# Walking through a binder design against HapK

The target is HapK, a REDY-like protein from Thiothrix.

Target sequence: MAQIIIKYKLKAGVTREQYENWTRTTDYPTMRGLTRVARFVNYRTVRNLLSDAAPTVDYVEFFDIADMDGFLGEDMGSSTVQAVMSEFMQFVDAPEFLIAEEVV

Starting binder sequence: MMSEEDLRSFLNVFEEIYRLMPEEDPDDARQFREYIDQFEAAKRSDKGIIFAIANLMLWLAQSVARRIKDRRRKREMERLIRRLRRLIRRLKQ

Structure prediction before any mutation:
Amino acid sequence: MAQIIIKYKLKAGVTREQYENWTRTTDYPTMRGLTRVARFVNYRTVRNLLSDAAPTVDYVEFFDIADMDGFLGEDMGSSTVQAVMSEFMQFVDAPEFLIAEEVV
Amino acid sequence: MMSEEDLRSFLNVFEEIYRLMPEEDPDDARQFREYIDQFEAAKRSDKGIIFAIANLMLWLAQSVARRIKDRRRKREMERLIRRLRRLIRRLKQ
Repeated sequence: MAQIIIKYKLKAGVTREQYENWTRTTDYPTMRGLTRVARFVNYRTVRNLLSDAAPTVDYVEFFDIADMDGFLGEDMGSSTVQAVMSEFMQFVDAPEFLIAEEVV
Repeated sequence: MMSEEDLRSFLNVFEEIYRLMPEEDPDDARQFREYIDQFEAAKRSDKGIIFAIANLMLWLAQSVARRIKDRRRKREMERLIRRLRRLIRRLKQ
């Protein structure tokens, strides 16, 4: 099963509470409701393991995708995903999107 | 593989959208420029990659459009977004 990993910082002026409220009330219900999304979790970074420097990203998201071609070809262009992701883009700065697979 | 004519059409609409962005959010404008570069670099890649980049650019443009206060500029951005959506639909075919 392939994954999409998304890493980013919040835009200036966006608080953790504001964003996480949106995450719980909009992002999670919408994206977890897609048949091709087997699992979706968003991790808030807490601190660097090896230094006092602030983490370079505020959040890392993981999507387990059952059918990547279908997700890219059907879901990404759907009105449901467009609505949620256009809201996502209002909260976040410079998101990086990665397709990954487990090393078995 | 995307045709030269399709590539030119995408790049034209991307540049028009980019022209409207810096006043609203310079960080989003910089990100959109990076997506243009990625799209062009991927022009010979699989359609899935090209399609994914185009949708990301569409999401970002929609996000910026919501924040445009000037009515004339907002209508222009919305027109460009409709053009981009049509181009994406053609690419899917």

Every structure here is computed, and every verdict on binding is a prediction drawn from a score of the modelled interface; nothing was measured.

1. The first design carried Q31Y/R66Q/R67Q, one edit in helix 2 and two in helix 3 of the binder. In terms of binding, it was predicted to be a step backward from the starting design, which stayed the best design so far. Binder Gln31 had rested against target Ala94, and Tyr31 kept that contact while adding target Asp93. Arg66 had hydrogen-bonded to target Ser86, whereas Gln66 bonded to target Gln90 instead. Arg67 had sat near target Lys11, positive beside positive, and Gln67 made only a slight contact with Gln90. Removing that repulsion should have helped if anything, so the contacts do not explain the decline, and with three edits together none can be singled out.

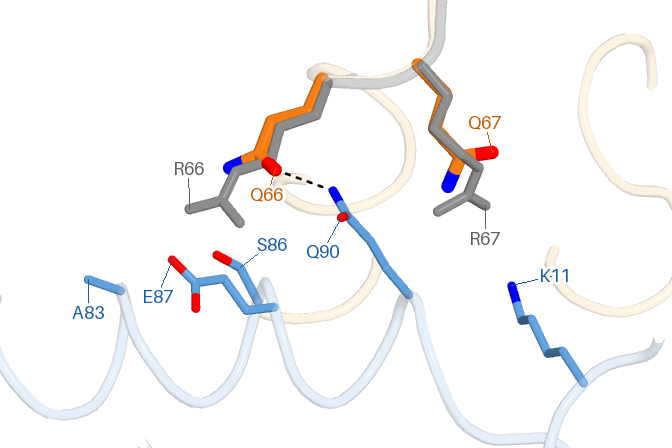
Close-up of R66Q and R67Q with target residues Lys11, Ala83, Ser86, Glu87 and Gln90; old side chains are gray, new ones orange and the target's residues blue. Dashes in these pictures mark polar contacts in a single prediction; the description keeps to bonds found in a majority of the models.

2. The next design made a single edit, G48S, near the start of helix 3. With it, the overall complex was predicted to be more tightly bound, and Ser48 was carried forward in the new best design so far. Gly48 had made only a faint contact with target Leu72, while Ser48 settled firmly against it. Two binder neighbors gained contacts as well: Ala52 with Leu72, and Leu56 with target Met76. A likely reason is that glycine has no side chain to offer, and serine supplies a small one.

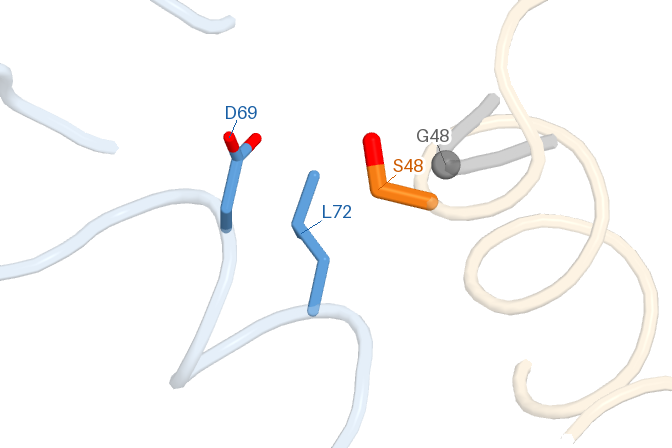
Close-up of G48S with target residues Asp69 and Leu72.

3. This design made the edit L60K, in the middle of helix 3. The binder was expected to bind just as tightly as before, so the edit was not carried forward. Leu60 had lain against target Met89. Lys60 instead brought a positive charge near target Lys11, and the salt bridge between binder Asp25 and that same lysine disappeared. Binder Arg66 gained a contact with target Gln90. Trading an oily contact for a repulsive one would normally be expected to cost something, so the contacts do not account for the level result.

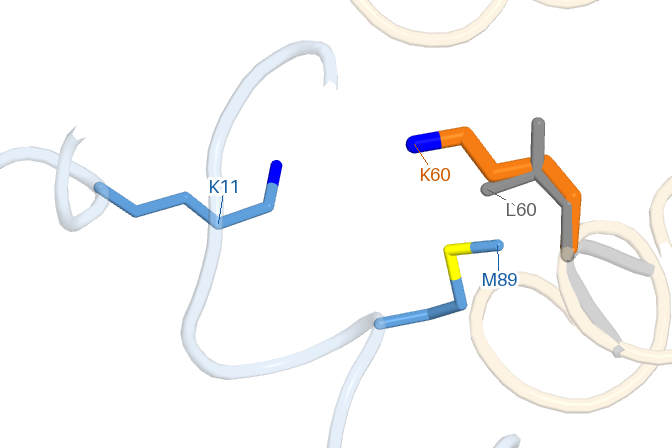
Close-up of L60K with target residues Lys11 and Met89.

4. Here the edit was Y35F, in helix 2. The variant's predicted affinity probably stayed level with the best design so far, which was kept unchanged. Tyr35 had only brushed target Met89, Pro95 and Phe97, and Phe35 kept just the light touch on Phe97. Elsewhere, binder Arg85 lost its hydrogen bond to target Gln82. The two side chains differ by one hydroxyl group, and that group had made no hydrogen bond to the target, which may be why removing it mattered so little.

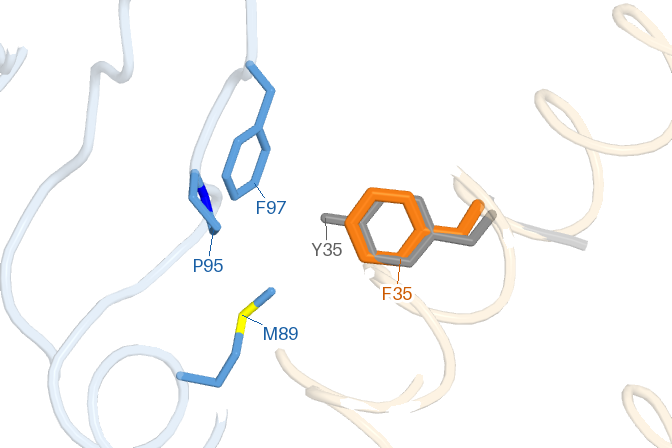
Close-up of Y35F with target residues Met89, Pro95 and Phe97.

5. Now L56F, in helix 3, and its predicted binding to the target. Direction: downward. The best design so far kept Leu56. Both the old leucine and the new phenylalanine rested against target Met76 and Phe97, so the edited position itself lost nothing obvious. The losses came around it: binder Ser48 and Ala52 both let go of target Leu72, and Trp59 lost its hydrogen bond to the backbone of Met76. The larger ring may have been too bulky for this spot, at the expense of its neighbors.

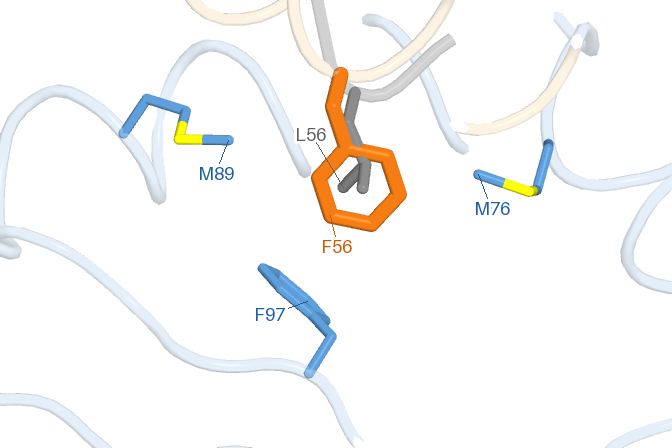
Close-up of L56F with target residues Met76, Met89 and Phe97.

6. This design carried S63I, further along helix 3. In terms of binding, it was predicted to be a large step backward from the best design so far, and Ser63 stayed. That serine had rested against target Met89, and its side chain had hydrogen-bonded to the backbone of target Gln90. For Ile63 the model gave no placement that could be trusted, so its contacts cannot be described. Isoleucine is bulkier than serine and its side chain cannot form hydrogen bonds, and either difference could have contributed.

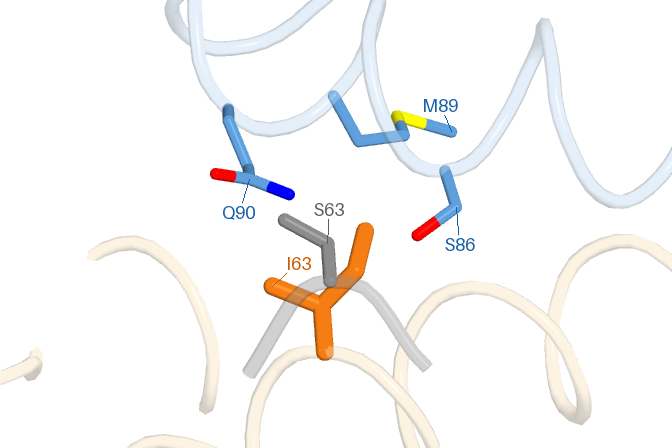
Close-up of S63I with target residues Ser86, Met89 and Gln90.

7. The edit here was D28Y, in helix 2. With it, the overall complex was predicted to be much more loosely bound, and the best design so far kept Asp28. That aspartate had formed a salt bridge with target Lys11. Tyr28 lay against Lys11 and Met89 and hydrogen-bonded to the backbone of target Met89 and Val92, while binder Gln31 gained a bond to the backbone of Pro95. Against these gains, Trp59, Ser63 and Arg85 of the binder lost their hydrogen bonds to Met76, Gln90 and Gln82. Losing a negative charge opposite a lysine probably hurt, even with new contacts in its place.

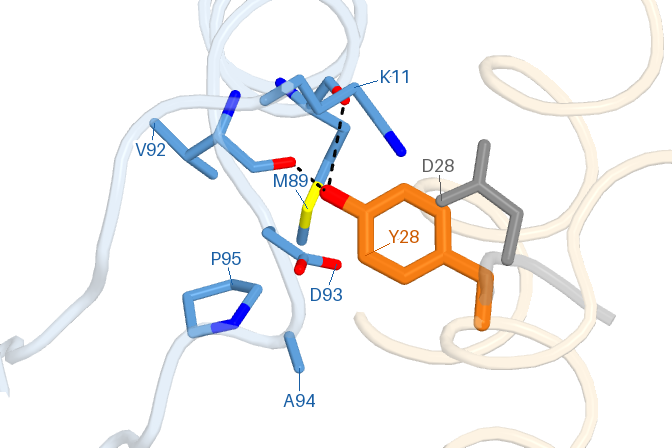
Close-up of D28Y with target residues Lys11, Met89, Val92, Asp93, Ala94 and Pro95.

8. This design made R66Q on its own, in helix 3. The binder was expected to bind just as tightly as the best design so far, which remained in place with Arg66. The arginine had hydrogen-bonded to target Ser86 and formed a salt bridge with target Glu87. Gln66 gave up both and hydrogen-bonded to target Gln90. One polar arrangement replaced another, which may explain the even result. It also suggests that this edit alone was not what weakened the first design, although that design still had Gly48.

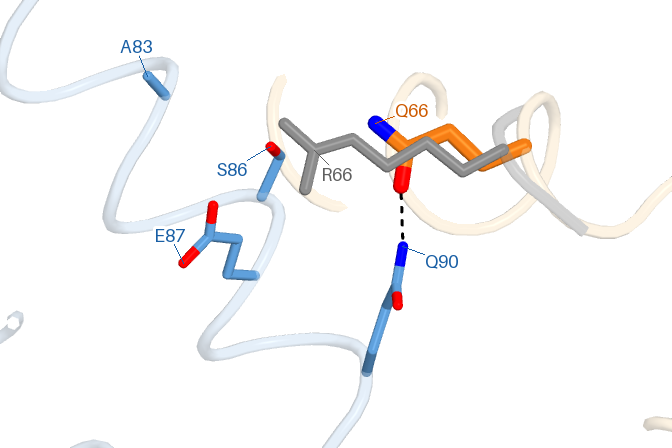
Close-up of R66Q with target residues Ala83, Ser86, Glu87 and Gln90.

9. Three edits in helix 3 came together here, N55Y/L56I/R66A. The variant's predicted affinity probably rose above that of the best design so far, and all three were carried forward. Asn55 had touched target Met76, and Tyr55 covered Met76 and Gly77. Ile56 kept the contacts of Leu56 with Met76 and Phe97. Ala66 gave up the hydrogen bond to Ser86 and the salt bridge with Glu87, leaving a faint touch on Gln90. Elsewhere, binder Ser48 reached target Asp69, and Lys92 hydrogen-bonded to the backbone of Gly73. The larger aromatic side chain at position 55 may have helped, but the edits were not separated.

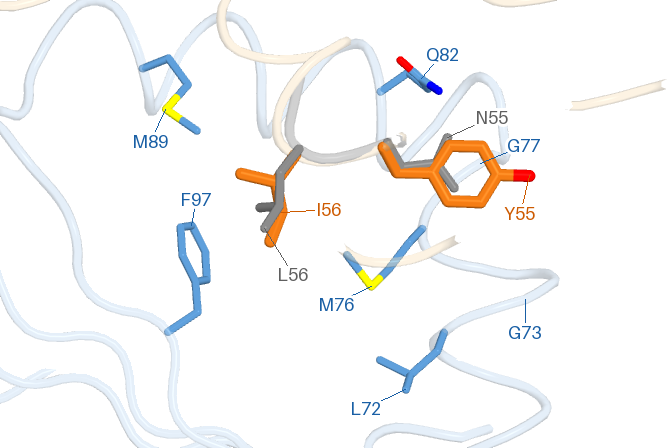
Close-up of N55Y and L56I with target residues Leu72, Gly73, Met76, Gly77, Gln82, Met89 and Phe97.

10. Next came Y35F/I56V/K92R, spread over helices 2, 3 and 4, and their predicted binding to the target. Direction: downward. None was carried forward. Phe35 lost the light contacts of Tyr35. Val56 held on to target Phe97 but not Met76. Arg92 kept the hydrogen bond of Lys92 to the backbone of Gly73 and also rested against that glycine. Binder Arg30 gained a salt bridge with target Asp93, and Leu60 a contact with Met89, while Gln31 lost Ala94 and Ser48 lost Asp69. Valine is smaller than isoleucine and may have filled the space near Met76 less well, though the three edits cannot be told apart.

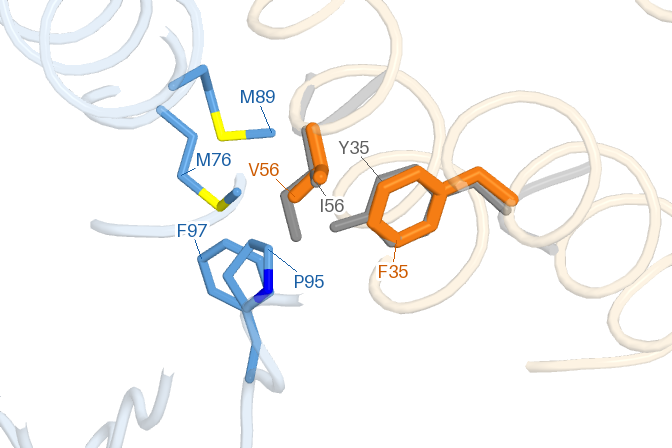
Close-up of I56V and Y35F with target residues Met76, Met89, Pro95 and Phe97.

11. This design made the edit A52L, in helix 3. In terms of binding, it was predicted to be a large step backward from the best design so far, and Ala52 was kept. The alanine had rested against target Leu72 and Met76. Leu52 kept both and added target Ile99, so the position itself gained contact. Its neighbors paid: binder Ser48 no longer lay against Asp69 or Leu72, and Ile56 came away from Met76. The likeliest reading is that leucine was too large here and disturbed the side chains around it.

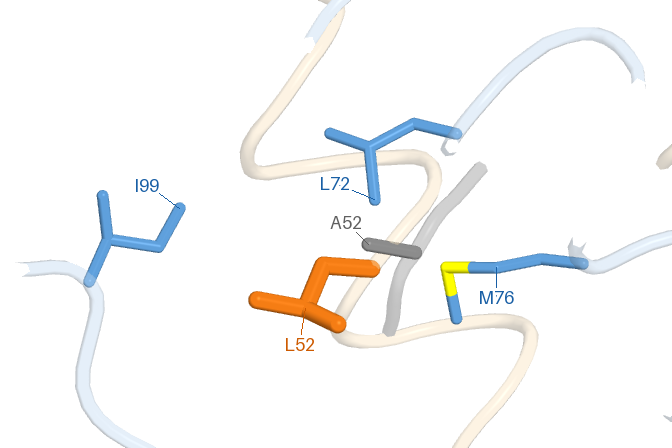
Close-up of A52L with target residues Leu72, Met76 and Ile99.

12. Here F51R/W59L/R85S came together, two edits in helix 3 and one in helix 4. With them, the overall complex was predicted to be much more loosely bound, and none was kept. Phe51 had rested against target Gly73. Trp59 had spread over Met76, Val81, Gln82, Met85, Met89 and Phe97, with a hydrogen bond to the backbone of Met76. Arg85 had only grazed Gln82. The model placed none of the three new side chains reliably. Exchanging an oily phenylalanine for a charged arginine may have contributed, but the blame cannot be divided.

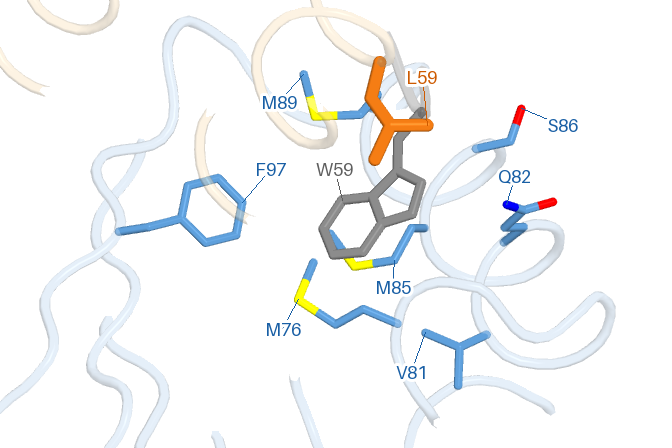
Close-up of W59L with target residues Met76, Val81, Gln82, Met85, Ser86, Met89 and Phe97.

13. The edits here were D27A/Y35A in helix 2 and S48N in helix 3. The binder was expected to bind just as tightly as the best design so far, which was left as it was. Asp27 had sat near target Asp93, negative beside negative, and Ala27 removed that repulsion. Ala35 made no steady contact. Asn48 still lay against target Asp69 and Leu72 but lost the hydrogen bond Ser48 had made to Asp69, and binder Asp46 now came near that aspartate. Relief at one place may have balanced a loss at another, although the edits were not tested apart.

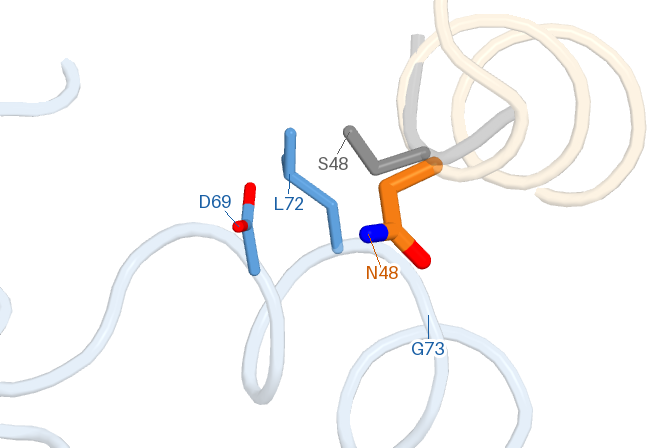
Close-up of S48N with target residues Asp69, Leu72 and Gly73.

14. This design carried I49L, in helix 3. The variant's predicted affinity probably sank below that of the best design so far, and Ile49 stayed. The isoleucine had touched target Leu72 and Ile99 only lightly, and Leu49 made no steady contact with the target at all. The two side chains have the same number of atoms and are equally oily, so the difference probably lies in their branching. Even so, the lost contact was small, and it explains the drop only in part.

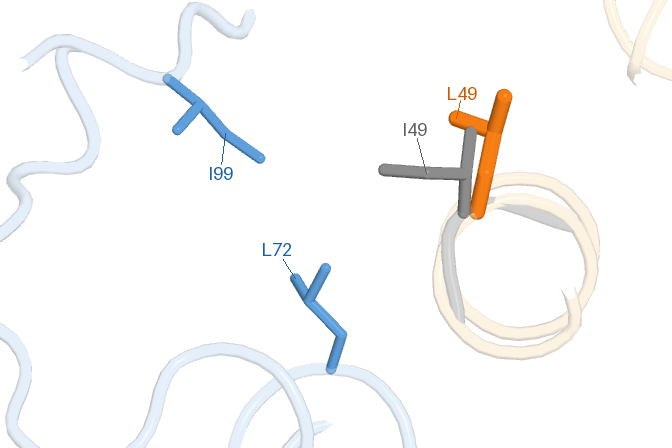
Close-up of I49L with target residues Leu72 and Ile99.

15. Now S63T, in helix 3, and its predicted binding to the target. Direction: sharply downward. Ser63 was retained. Its side chain had hydrogen-bonded to the backbone of target Gln90, with Met89 alongside. Thr63 bonded to the backbone of target Ser86 instead and lay against Met89 and Gln90. Binder Gln62 gained a hydrogen bond to Ser86, but Gln31 lost Ala94 and Trp59 lost its bond to the backbone of Met76. Threonine keeps the hydroxyl and adds one methyl group, so the extra bulk is the likelier problem, in keeping with S63I.

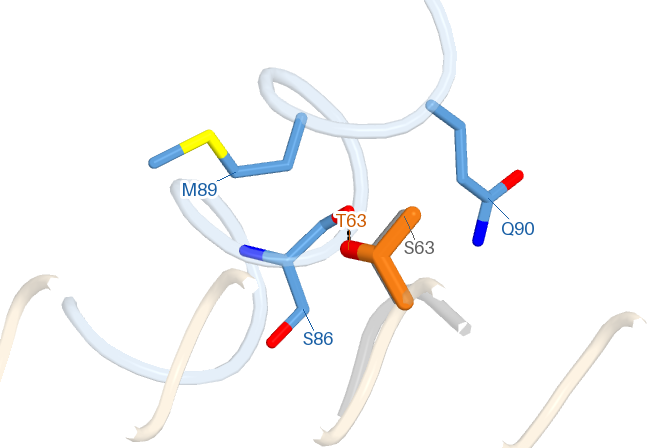
Close-up of S63T with target residues Ser86, Met89 and Gln90.

16. The edit here was W59A, at the center of helix 3. In terms of binding, it was predicted to be an improvement over the best design so far, and Ala59 was carried forward. Trp59 had been the binder's broadest contact, touching six target residues and bonding to the backbone of Met76. Ala59 kept only target Met85. In exchange, the backbone of binder Tyr55 hydrogen-bonded to Gln82, and that of Ser63 to Ser86. The smaller side chain may have let helix 3 settle into these bonds, but the contact list alone would not have foretold a gain.

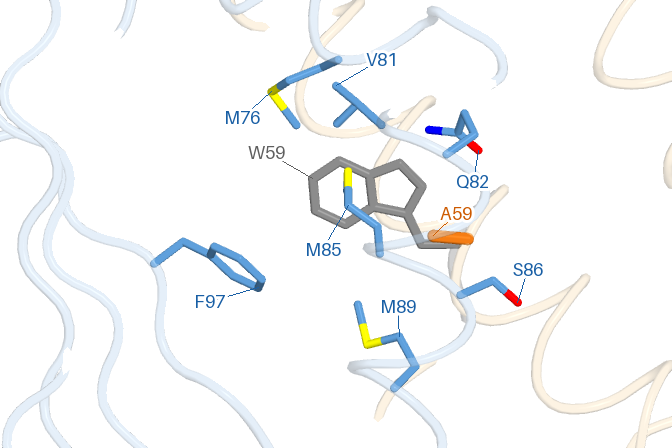
Close-up of W59A with target residues Met76, Val81, Gln82, Met85, Ser86, Met89 and Phe97.

17. This design combined E16K in helix 1 with A52G/S63A in helix 3. With these edits, the overall complex was predicted to be just as tightly bound, and the best design so far stood. Position 16 made no steady contact with the target before or after. Gly52 kept only a trace of the contact Ala52 had with target Leu72 and Met76. Ala63 lost the side-chain hydrogen bond to the backbone of Gln90, but it kept its own backbone bond to Ser86 and its contact with Met89. Both helix 3 edits made a side chain smaller, which this surface may tolerate better than added bulk.

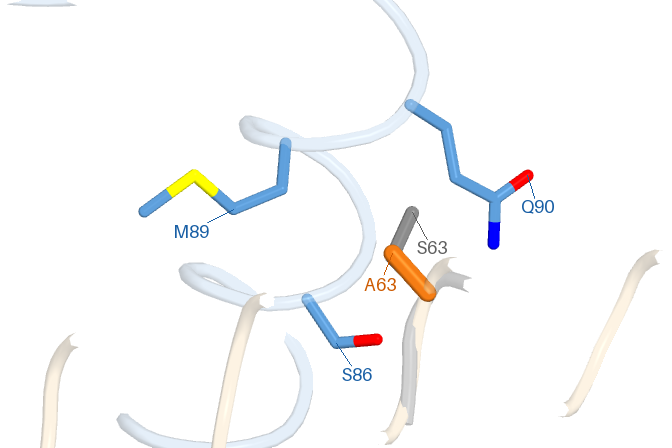
Close-up of S63A with target residues Ser86, Met89 and Gln90.

18. This design made A52G alone. The binder was expected to bind just as tightly as the best design so far, which was not replaced. As before, Gly52 barely reached target Leu72 and Met76, where Ala52 had rested against both. The salt bridge between binder Asp25 and target Lys11 was also lost. Alanine and glycine differ by a single methyl group, so little surface was given up, which may be why the prediction did not move.

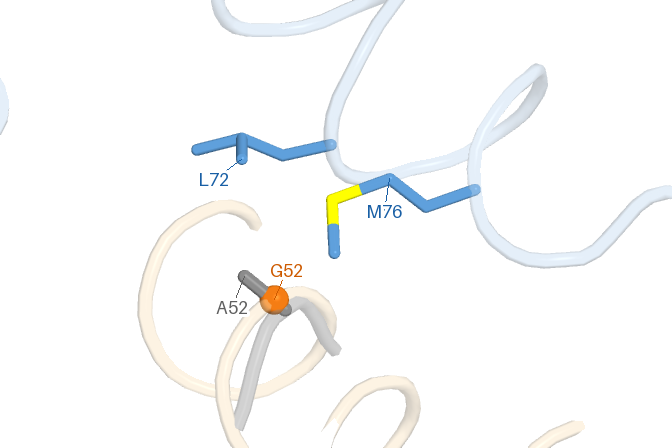
Close-up of A52G with target residues Leu72 and Met76.

The overall best was therefore the design reached with W59A. It differs from the starting binder by G48S, N55Y, L56I, W59A and R66A, and its predicted binding is far stronger than that of the start.

Final binder sequence: MMSEEDLRSFLNVFEEIYRLMPEEDPDDARQFREYIDQFEAAKRSDKSIIFAIAYIMLALAQSVAARIKDRRRKREMERLIRRLRRLIRRLKQ

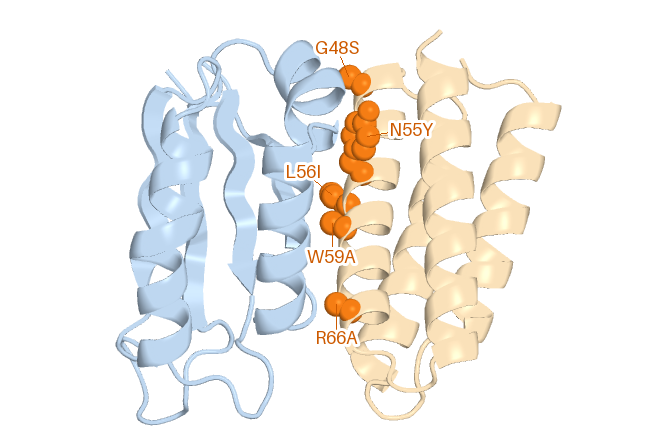
The whole final complex, with the target in pale blue, the binder in pale orange and the side chains that differ from the start shown as orange spheres.

What does this target want from a binder? The predictions favor a closely fitted helix 3, lying along target residues Asp69 to Gln90 and reaching Phe97, with helix 2 supplying negative charge.

Small side chains are favored at three positions along helix 3. Serine at 48 beat glycine. At 52, alanine and glycine did equally well, while leucine was much worse. At 63, serine served well, threonine and isoleucine were much worse, and alanine was tolerated in a combined design. At 59, alanine beat tryptophan, so a broad contact is not always worth keeping.

Medium-sized oily side chains suit positions 49 and 56. Isoleucine was preferred to leucine at 49. At 56, leucine and isoleucine both appeared in good designs, phenylalanine was worse, and valine appeared only in a weaker combination. Tyrosine at 55 looks promising beside Met76 and Gly77, but it arrived with two other edits.

Near target Lys11, the predictions favor keeping Asp28, whose replacement by tyrosine was costly. Asp25 also pairs with that lysine, yet its salt bridge vanished in two designs that held level. Positions 35, 60 and 66 appear forgiving, since single edits there changed little.

What to avoid, then, is added bulk at 52, 56 and 63, and the loss of the negative charge at 28. Replacing Phe51 with arginine is also doubtful, though that was seen only alongside other edits. More broadly, a new contact is a poor bargain if neighboring side chains lose theirs.